SsrA-binding protein (SmpB) is a bacterial protein that works with transfer-messenger RNA to rescue stalled ribosomes. The site considered here spans a short helix and neighbouring strands, where exposed aromatic and aliphatic side chains are bordered by lysines and arginines.

The target sequence is: MKVICTNKKATFEYFILEKFEAGIKLKGTEIKAIREGHCNINDAYVIMKNNRPWIVNMFIAKYEFGNIFNHDELRSRELLLHKKECIRLATRIKLDGLTLVALRCYFEGSLVKVEIGLARGKKLTDKREAIKERDSKRNQERDYKNSFK

The starting design, a helical minibinder of 79 residues, is: NYLEKEFPGLSKKELEDIAKINAKDMMYNLDIDEEEVKEYLKNKEKLEELLEEYKEYGSGDIEEFKAFIEIFKEYLDNQ

All structures and binding effects here are computed predictions, and experiments might show otherwise. In the starting complex, binder helices 1, 2, 4 and 5 meet a patch formed by target T11, F12, F15, I16 and L17, with target K8, K19, R104 and R120 around it. Each step applies one or more mutations to the best binder so far, called the template.

## Step 1: F7S+M26Q

Binder F7, in the loop after helix 1, rests against target F15, L17 and R120, while M26 in helix 2 touches target T11. In the prediction, F7S+M26Q seems to diminish affinity greatly, and the template is kept. No reliable bound structure emerges. Both mutations replace hydrophobic side chains with polar ones, so either could undermine the packing.

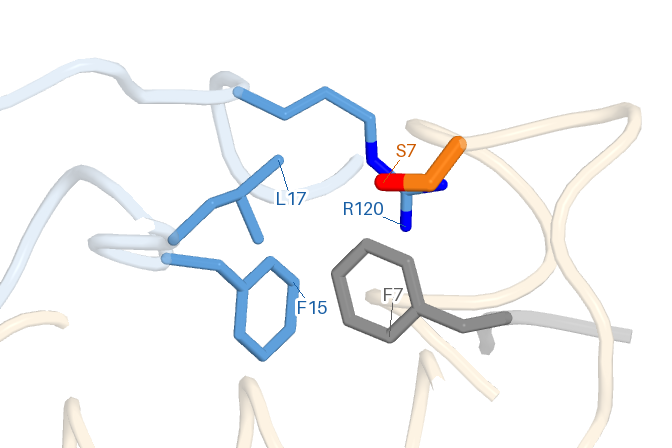
F7S near target F15, L17 and R120, with the variant overlaid on the template's pose (old side chain gray, new one orange, target residues blue). The close-ups each come from a single predicted structure, whose polar contacts are dashed; a bond that most other predictions lack is treated as absent in the text.

## Step 2: E6R+M26Q+E64I

Binder E6 in helix 1 touches target F15 and holds target R120 through a salt bridge and a backbone hydrogen bond. Binder M26 meets target T11, and E64 in helix 5 has no stable target partner. With the template as the baseline, E6R+M26Q+E64I sharply lowers predicted affinity and is discarded. The binder cannot be placed with confidence. Repulsion between the new arginine and target R120 is plausible, but M26Q, shared with step 1, is also a suspect.

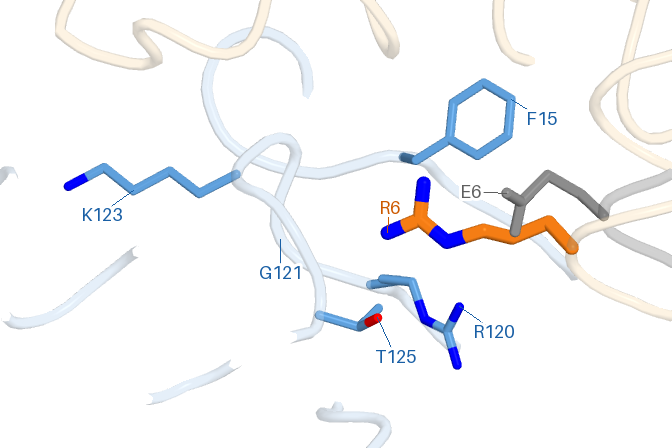
E6R with target F15, R120, G121, K123 and T125.

## Step 3: I21V+E64Y

Binder I21 in helix 2 lies against target I16 and K19, whereas E64 makes no lasting contact. Owing to I21V+E64Y, the modelled complex weakens greatly, and the starting design remains the template. The binding mode becomes uncertain. Valine may be too short to cover target I16, or tyrosine may fit poorly at position 64.

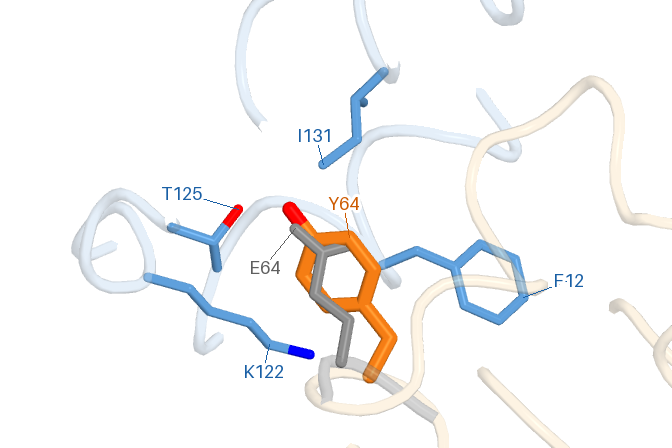
E64Y overlaid on the template's pose, near target F12, K122, T125 and I131.

## Step 4: Y2F+N29A

Binder Y2 in helix 1 contacts target F15, and N29 in helix 2 touches target K8 and hydrogen-bonds to target T11. Y2F+N29A probably leaves the binder holding the target more tightly, as computed, and the variant becomes the template. F2 keeps its contact, A29 sits against target K8 and F12, and binder Y28 now reaches target T6. Alanine's small size and helical preference may outweigh the lost hydrogen bond, although Y2F could also account for the gain.

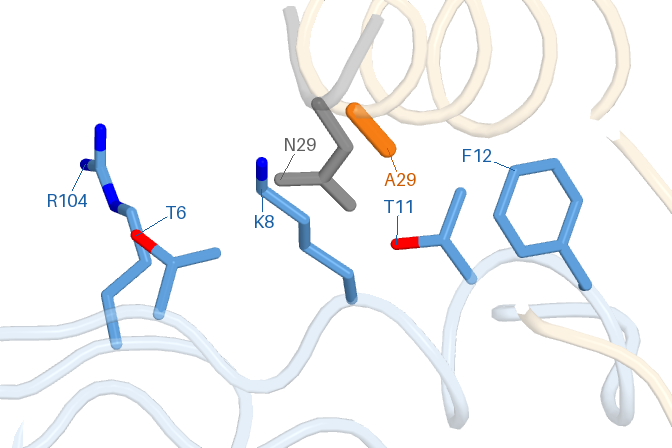
N29A with target T6, K8, T11, F12 and R104.

## Step 5: F2H+N22L+I71L

Binder F2, N22 in helix 2 and I71 in helix 5 all touch target F15. N22 also lies against target I16 and hydrogen-bonds to its backbone. The F2H+N22L+I71L variant is predicted to bind far more loosely than the template and is dropped. It has no dependable pose. Leucine's side chain cannot make that hydrogen bond, a plausible cost, though the other mutations may also disturb the enclosure of target F15.

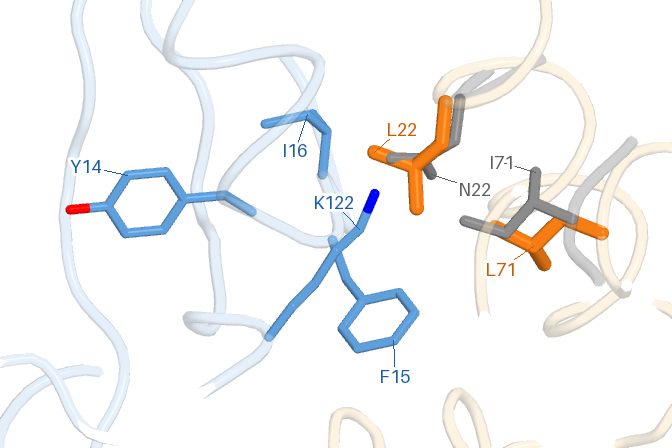
N22L and I71L overlaid on the template's pose, near target Y14, F15, I16 and K122.

## Step 6: E6Q+D25L

Binder E6 touches target F15 and pairs with target R120, while D25 in helix 2 touches target T11 and forms a salt bridge with target K19. E6Q+D25L seems to enhance modelled affinity, and both mutations are carried forward. Q6 keeps the F15 contact and the backbone hydrogen bond to R120, with a further hydrogen bond replacing the salt bridge. L25 settles against target I16 and K19. Burying nonpolar surface may be worth more here than the charge pairs, but neither mutation is tested alone.

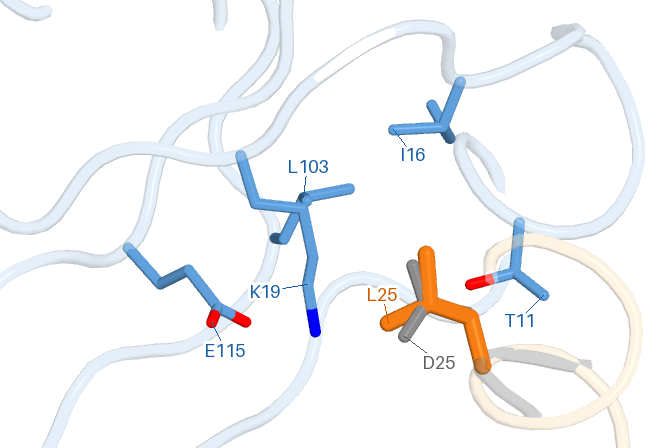
D25L near target T11, I16, K19, L103 and E115, with the previous binder overlaid on the new pose.

## Step 7: F2M+F7P

Binder F2 and F7 both lean on target F15, and F7 also covers target L17 and R120. Relative to the template, F2M+F7P greatly lowers predicted affinity and is not adopted. No well-defined complex is obtained. Removing both rings probably strips cover from target F15, and proline may also distort the loop.

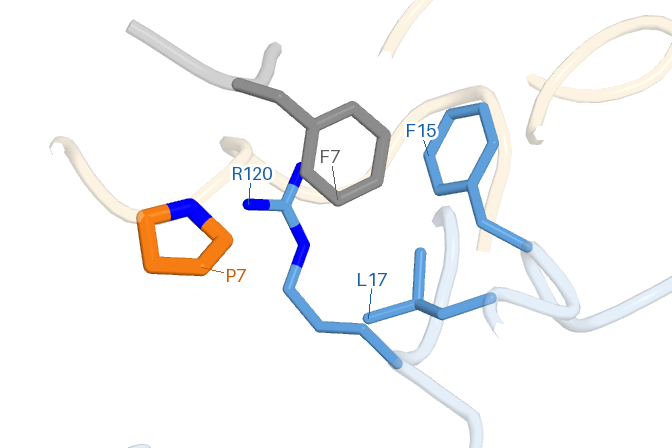
F7P overlaid on the template's pose, beside target F15, L17 and R120.

## Step 8: Y57W+S59T

Binder Y57 in helix 4 contacts target K8 and F12, and S59 in the following loop only grazes target E13 and K137. Owing to Y57W+S59T, the complex is expected to weaken, so the template stands. W57 retains F12 but loses K8, and T59 rests on target E13. The contacts of binder L3 with target F15 and of binder A29 with target K8 also disappear, suggesting that the added bulk shifts the binder.

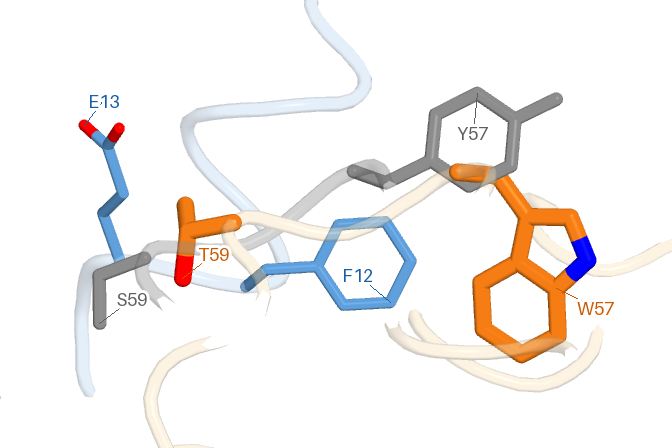
Y57W+S59T near target F12 and E13, with the previous binder overlaid on the new pose.

## Step 9: Y54F

Binder Y54 in helix 4 lies against target F12. By the prediction, Y54F probably tightens binding, and it enters the template. F54 keeps the same partner, and binder A67 gains a contact with target F15. Since only a hydroxyl is removed, the surroundings of target F12 appear to suit a wholly nonpolar ring, which costs less to take out of water.

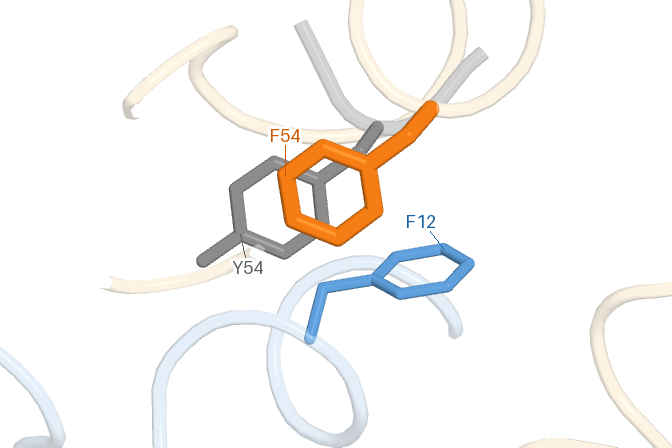
Y54F beside target F12.

## Step 10: A29Y

Binder A29 touches target K8 in the current template. The A29Y variant is predicted to be a looser binder, so alanine stays. The tyrosine nevertheless reaches target T6, N7, K8 and T11 and hydrogen-bonds to the backbone of target L103. These added contacts do not explain the result; fitting a large ring here may carry a cost in strain or desolvation.

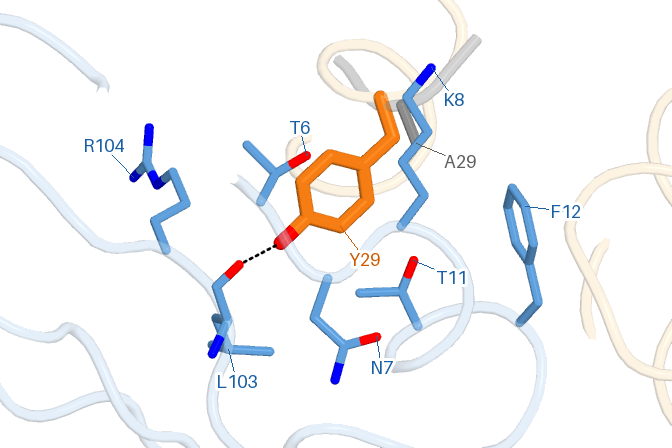
A29Y among target T6, N7, K8, T11, F12, L103 and R104.

## Step 11: Y28E

Binder Y28 in helix 2 rests on target T6. Y28E seems to leave computed affinity about where it was, and the template is unchanged. E28 forms a salt bridge with target R104. Elsewhere, binder D61 meets target K137, and binder E64 parts from target K123. The exposed charge pair may roughly repay the lost ring contact.

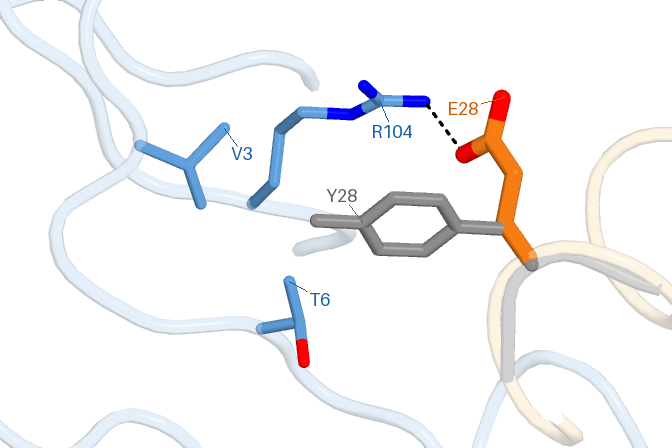
Y28E with target V3, T6 and R104.

## Step 12: E53L

Binder E53 in helix 4 has no persistent contact with the target. Compared with the template, E53L keeps predicted affinity near baseline and is not taken up at this step. L53 likewise stays clear of the target, which probably explains the neutral result, although binder M26 gains a contact with target F12.

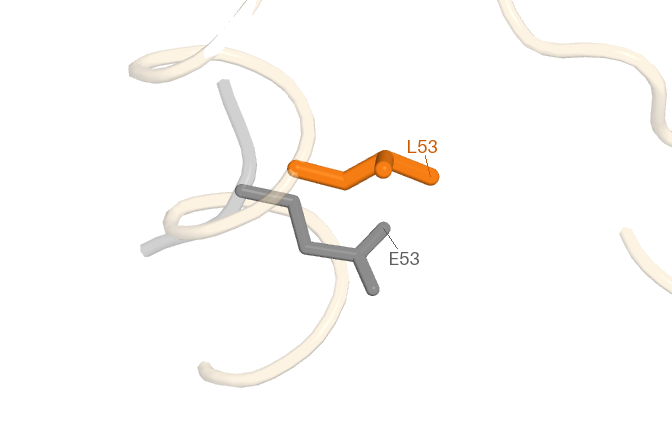
E53L, with no target residue close enough to be drawn.

## Step 13: L3E+L47I

Binder L3 in helix 1 touches target F15, and L47 in helix 4 touches target F148 near the C terminus. Owing to L3E+L47I, the modelled complex weakens severely, and the variant is set aside. Its placement on the target is unresolved. A carboxylate among the nonpolar residues around target F15 is a likely cause, but β-branched isoleucine might also disturb helix 4.

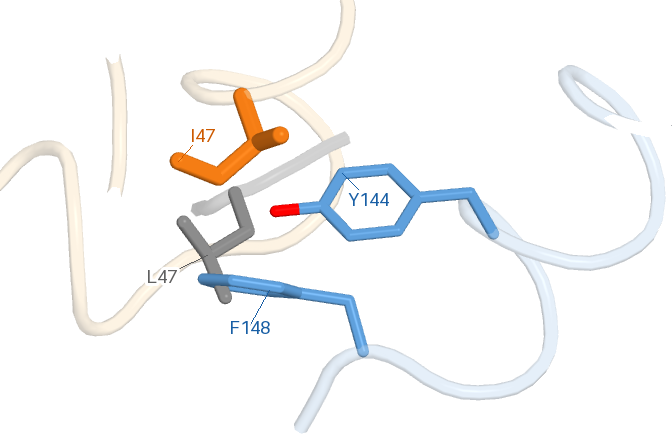
L47I near target Y144 and F148.

## Step 14: Y28E+E53L+F68M

Binder Y28 touches target T6, E53 has no regular target partner, and F68 in helix 5 contacts target F12. Y28E+E53L+F68M probably gives tighter binding in the model, and all three mutations pass into the template. E28 pairs with target R104, L53 remains off the interface, and M68 stays on target F12. Binder M26 and E64 now also meet F12 as Y57 withdraws from it, while binder E64 loses target K123 and A67 loses target F15.

Y28E and E53L are each about neutral alone, which suggests that flexible methionine allows better packing around target F12. F68M is not tested by itself, however, so the gain may need the combination.

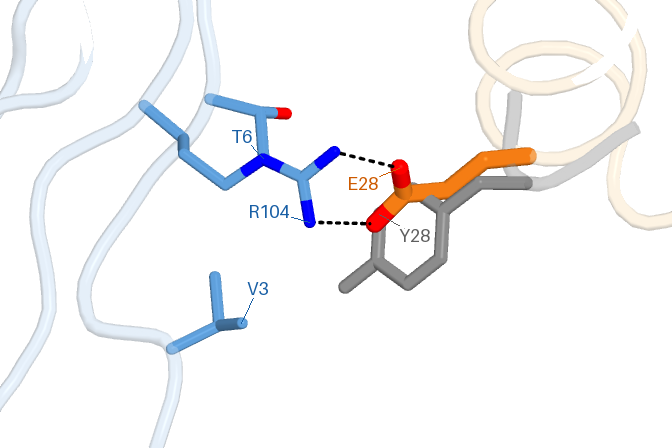
Y28E in the combined variant, with target V3, T6 and R104.

## Step 15: K44M

Binder K44 in helix 4 makes no sustained contact with the target. The K44M variant is predicted to bind on a par with the template, which is retained. Methionine finds no stable partner either, so its nonpolar surface presumably goes unused.

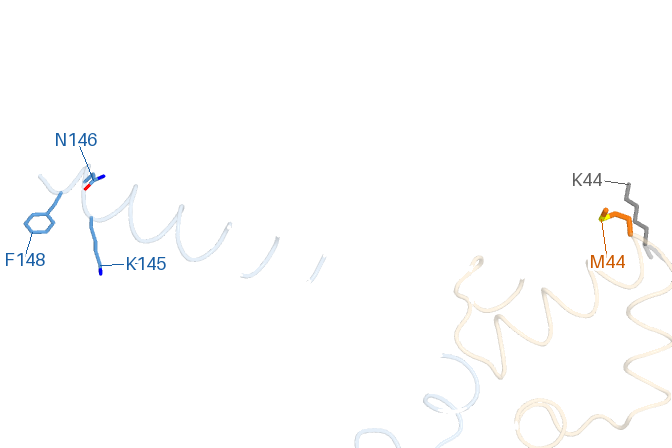
K44M near target K145, N146 and F148.

## Step 16: K44L

The same binder lysine, still free of the target, now becomes leucine. K44L seems to leave predicted affinity intact, and the template keeps K44. Leucine also fails to engage the target, supporting the inference that this position contributes little to the interface.

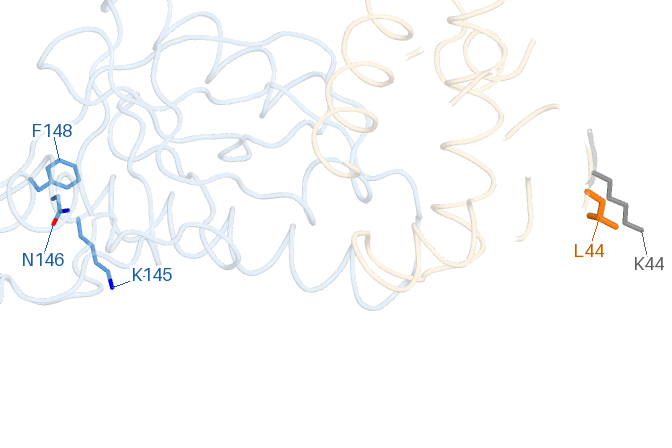
K44L near target K145, N146 and F148.

## Step 17: N22L+F54Y

Binder N22 touches target F15 and I16 and hydrogen-bonds to the I16 backbone, while F54 rests on target F12. Against the template, N22L+F54Y lowers computed affinity steeply and is rejected. No trustworthy pose is found. F54Y undoes the favourable mutation of step 9, and N22L again accompanies a large loss. The backbone hydrogen bond may therefore matter, although N22L is never isolated.

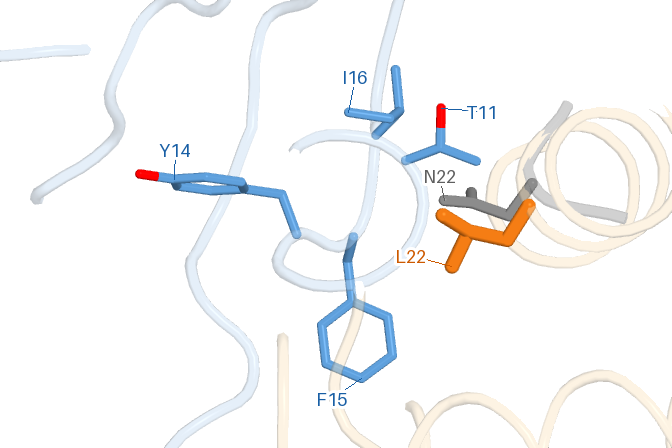
N22L overlaid on the template's pose, near target T11, Y14, F15 and I16.

## Step 18: I21S+E28K+I62L

Binder I21 covers target I16 and K19, E28 pairs with target R104, and I62 in helix 5 has no consistent target contact. Owing to I21S+E28K+I62L, the complex is predicted to weaken, and the template holds. S21 merely brushes target I16, K28 has no stable partner, and L62 reaches target Q140 and E141. The lost packing and salt bridge probably outweigh these new contacts, in unknown proportions.

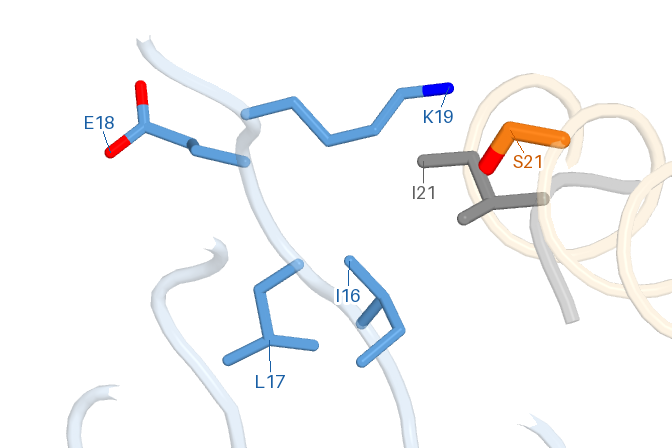
I21S with target I16, L17, E18 and K19.

## Step 19: F7Y+M26Y

Binder F7 sits against target F15, L17 and R120, and M26 against target T11 and F12. According to the prediction, F7Y+M26Y probably leaves the binder far less tightly bound, and it is not kept. The bound arrangement is again uncertain. A hydroxyl at position 7 may be costly to bury, or a rigid ring at position 26 may crowd the target helix.

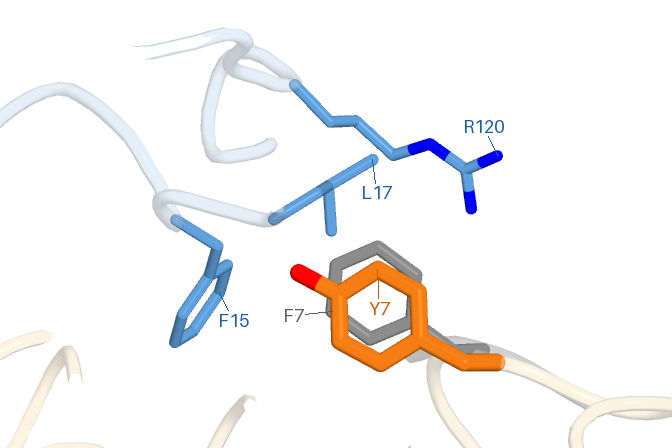
F7Y beside target F15, L17 and R120.

## What the target asks of a binder

The best design is the template from step 14, which carries Y2F+E6Q+D25L+Y28E+N29A+E53L+Y54F+F68M. It is predicted to bind far better than the starting design, and its interface is modelled with confidence.

Its sequence is: NFLEKQFPGLSKKELEDIAKINAKLMMEALDIDEEEVKEYLKNKEKLEELLELFKEYGSGDIEEFKAMIEIFKEYLDNQ

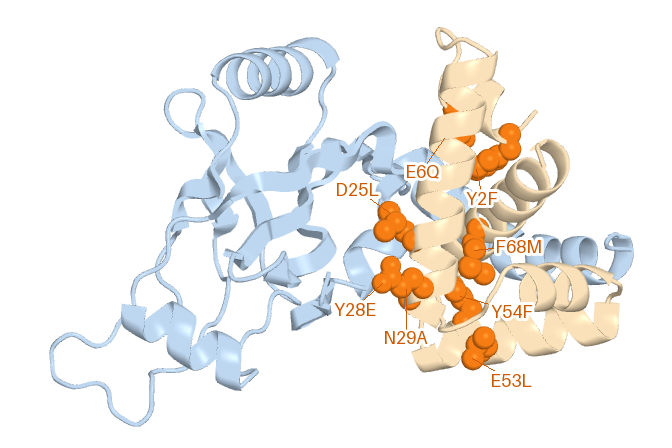
The final complex, with the target pale blue, the binder pale orange and the side chains that differ from the start as orange spheres.

The predictions favour a binder that surrounds two target phenylalanines with mostly nonpolar side chains. Target F15 is met by binder F2, L3, F7 and I71, together with Q6 and N22. Target F12 is met by binder M26, A29, L30, F54 and M68, together with E64. Single mutations give the clearest preferences: phenylalanine over tyrosine at position 54, and small alanine over tyrosine at position 29. Aliphatic residues in helix 2 extend this surface, with binder I18 on target L17, and binder I21 and L25 on target I16 and K19.

The favoured polar residues have specific partners. Binder N22 hydrogen-bonds to the backbone of target I16, and binder Q6 to target R120. Salt bridges join binder E28 to target R104 and binder D61 to target K123, but charge pairing appears secondary, since Y28E alone is neutral and E6Q+D25L improves predicted binding while giving up salt bridges.

The predictions disfavour variants that put polar or charged groups at binder positions 3, 7 or 26, shorten I21, replace N22 with leucine, add bulk at positions 57 and 59, or set positive charges opposite target R104 or R120. These cautions come from combined mutations and are less certain for any one residue. Adding nonpolar side chains at positions that do not engage the target, such as 44 and 53, brings no predicted benefit on its own.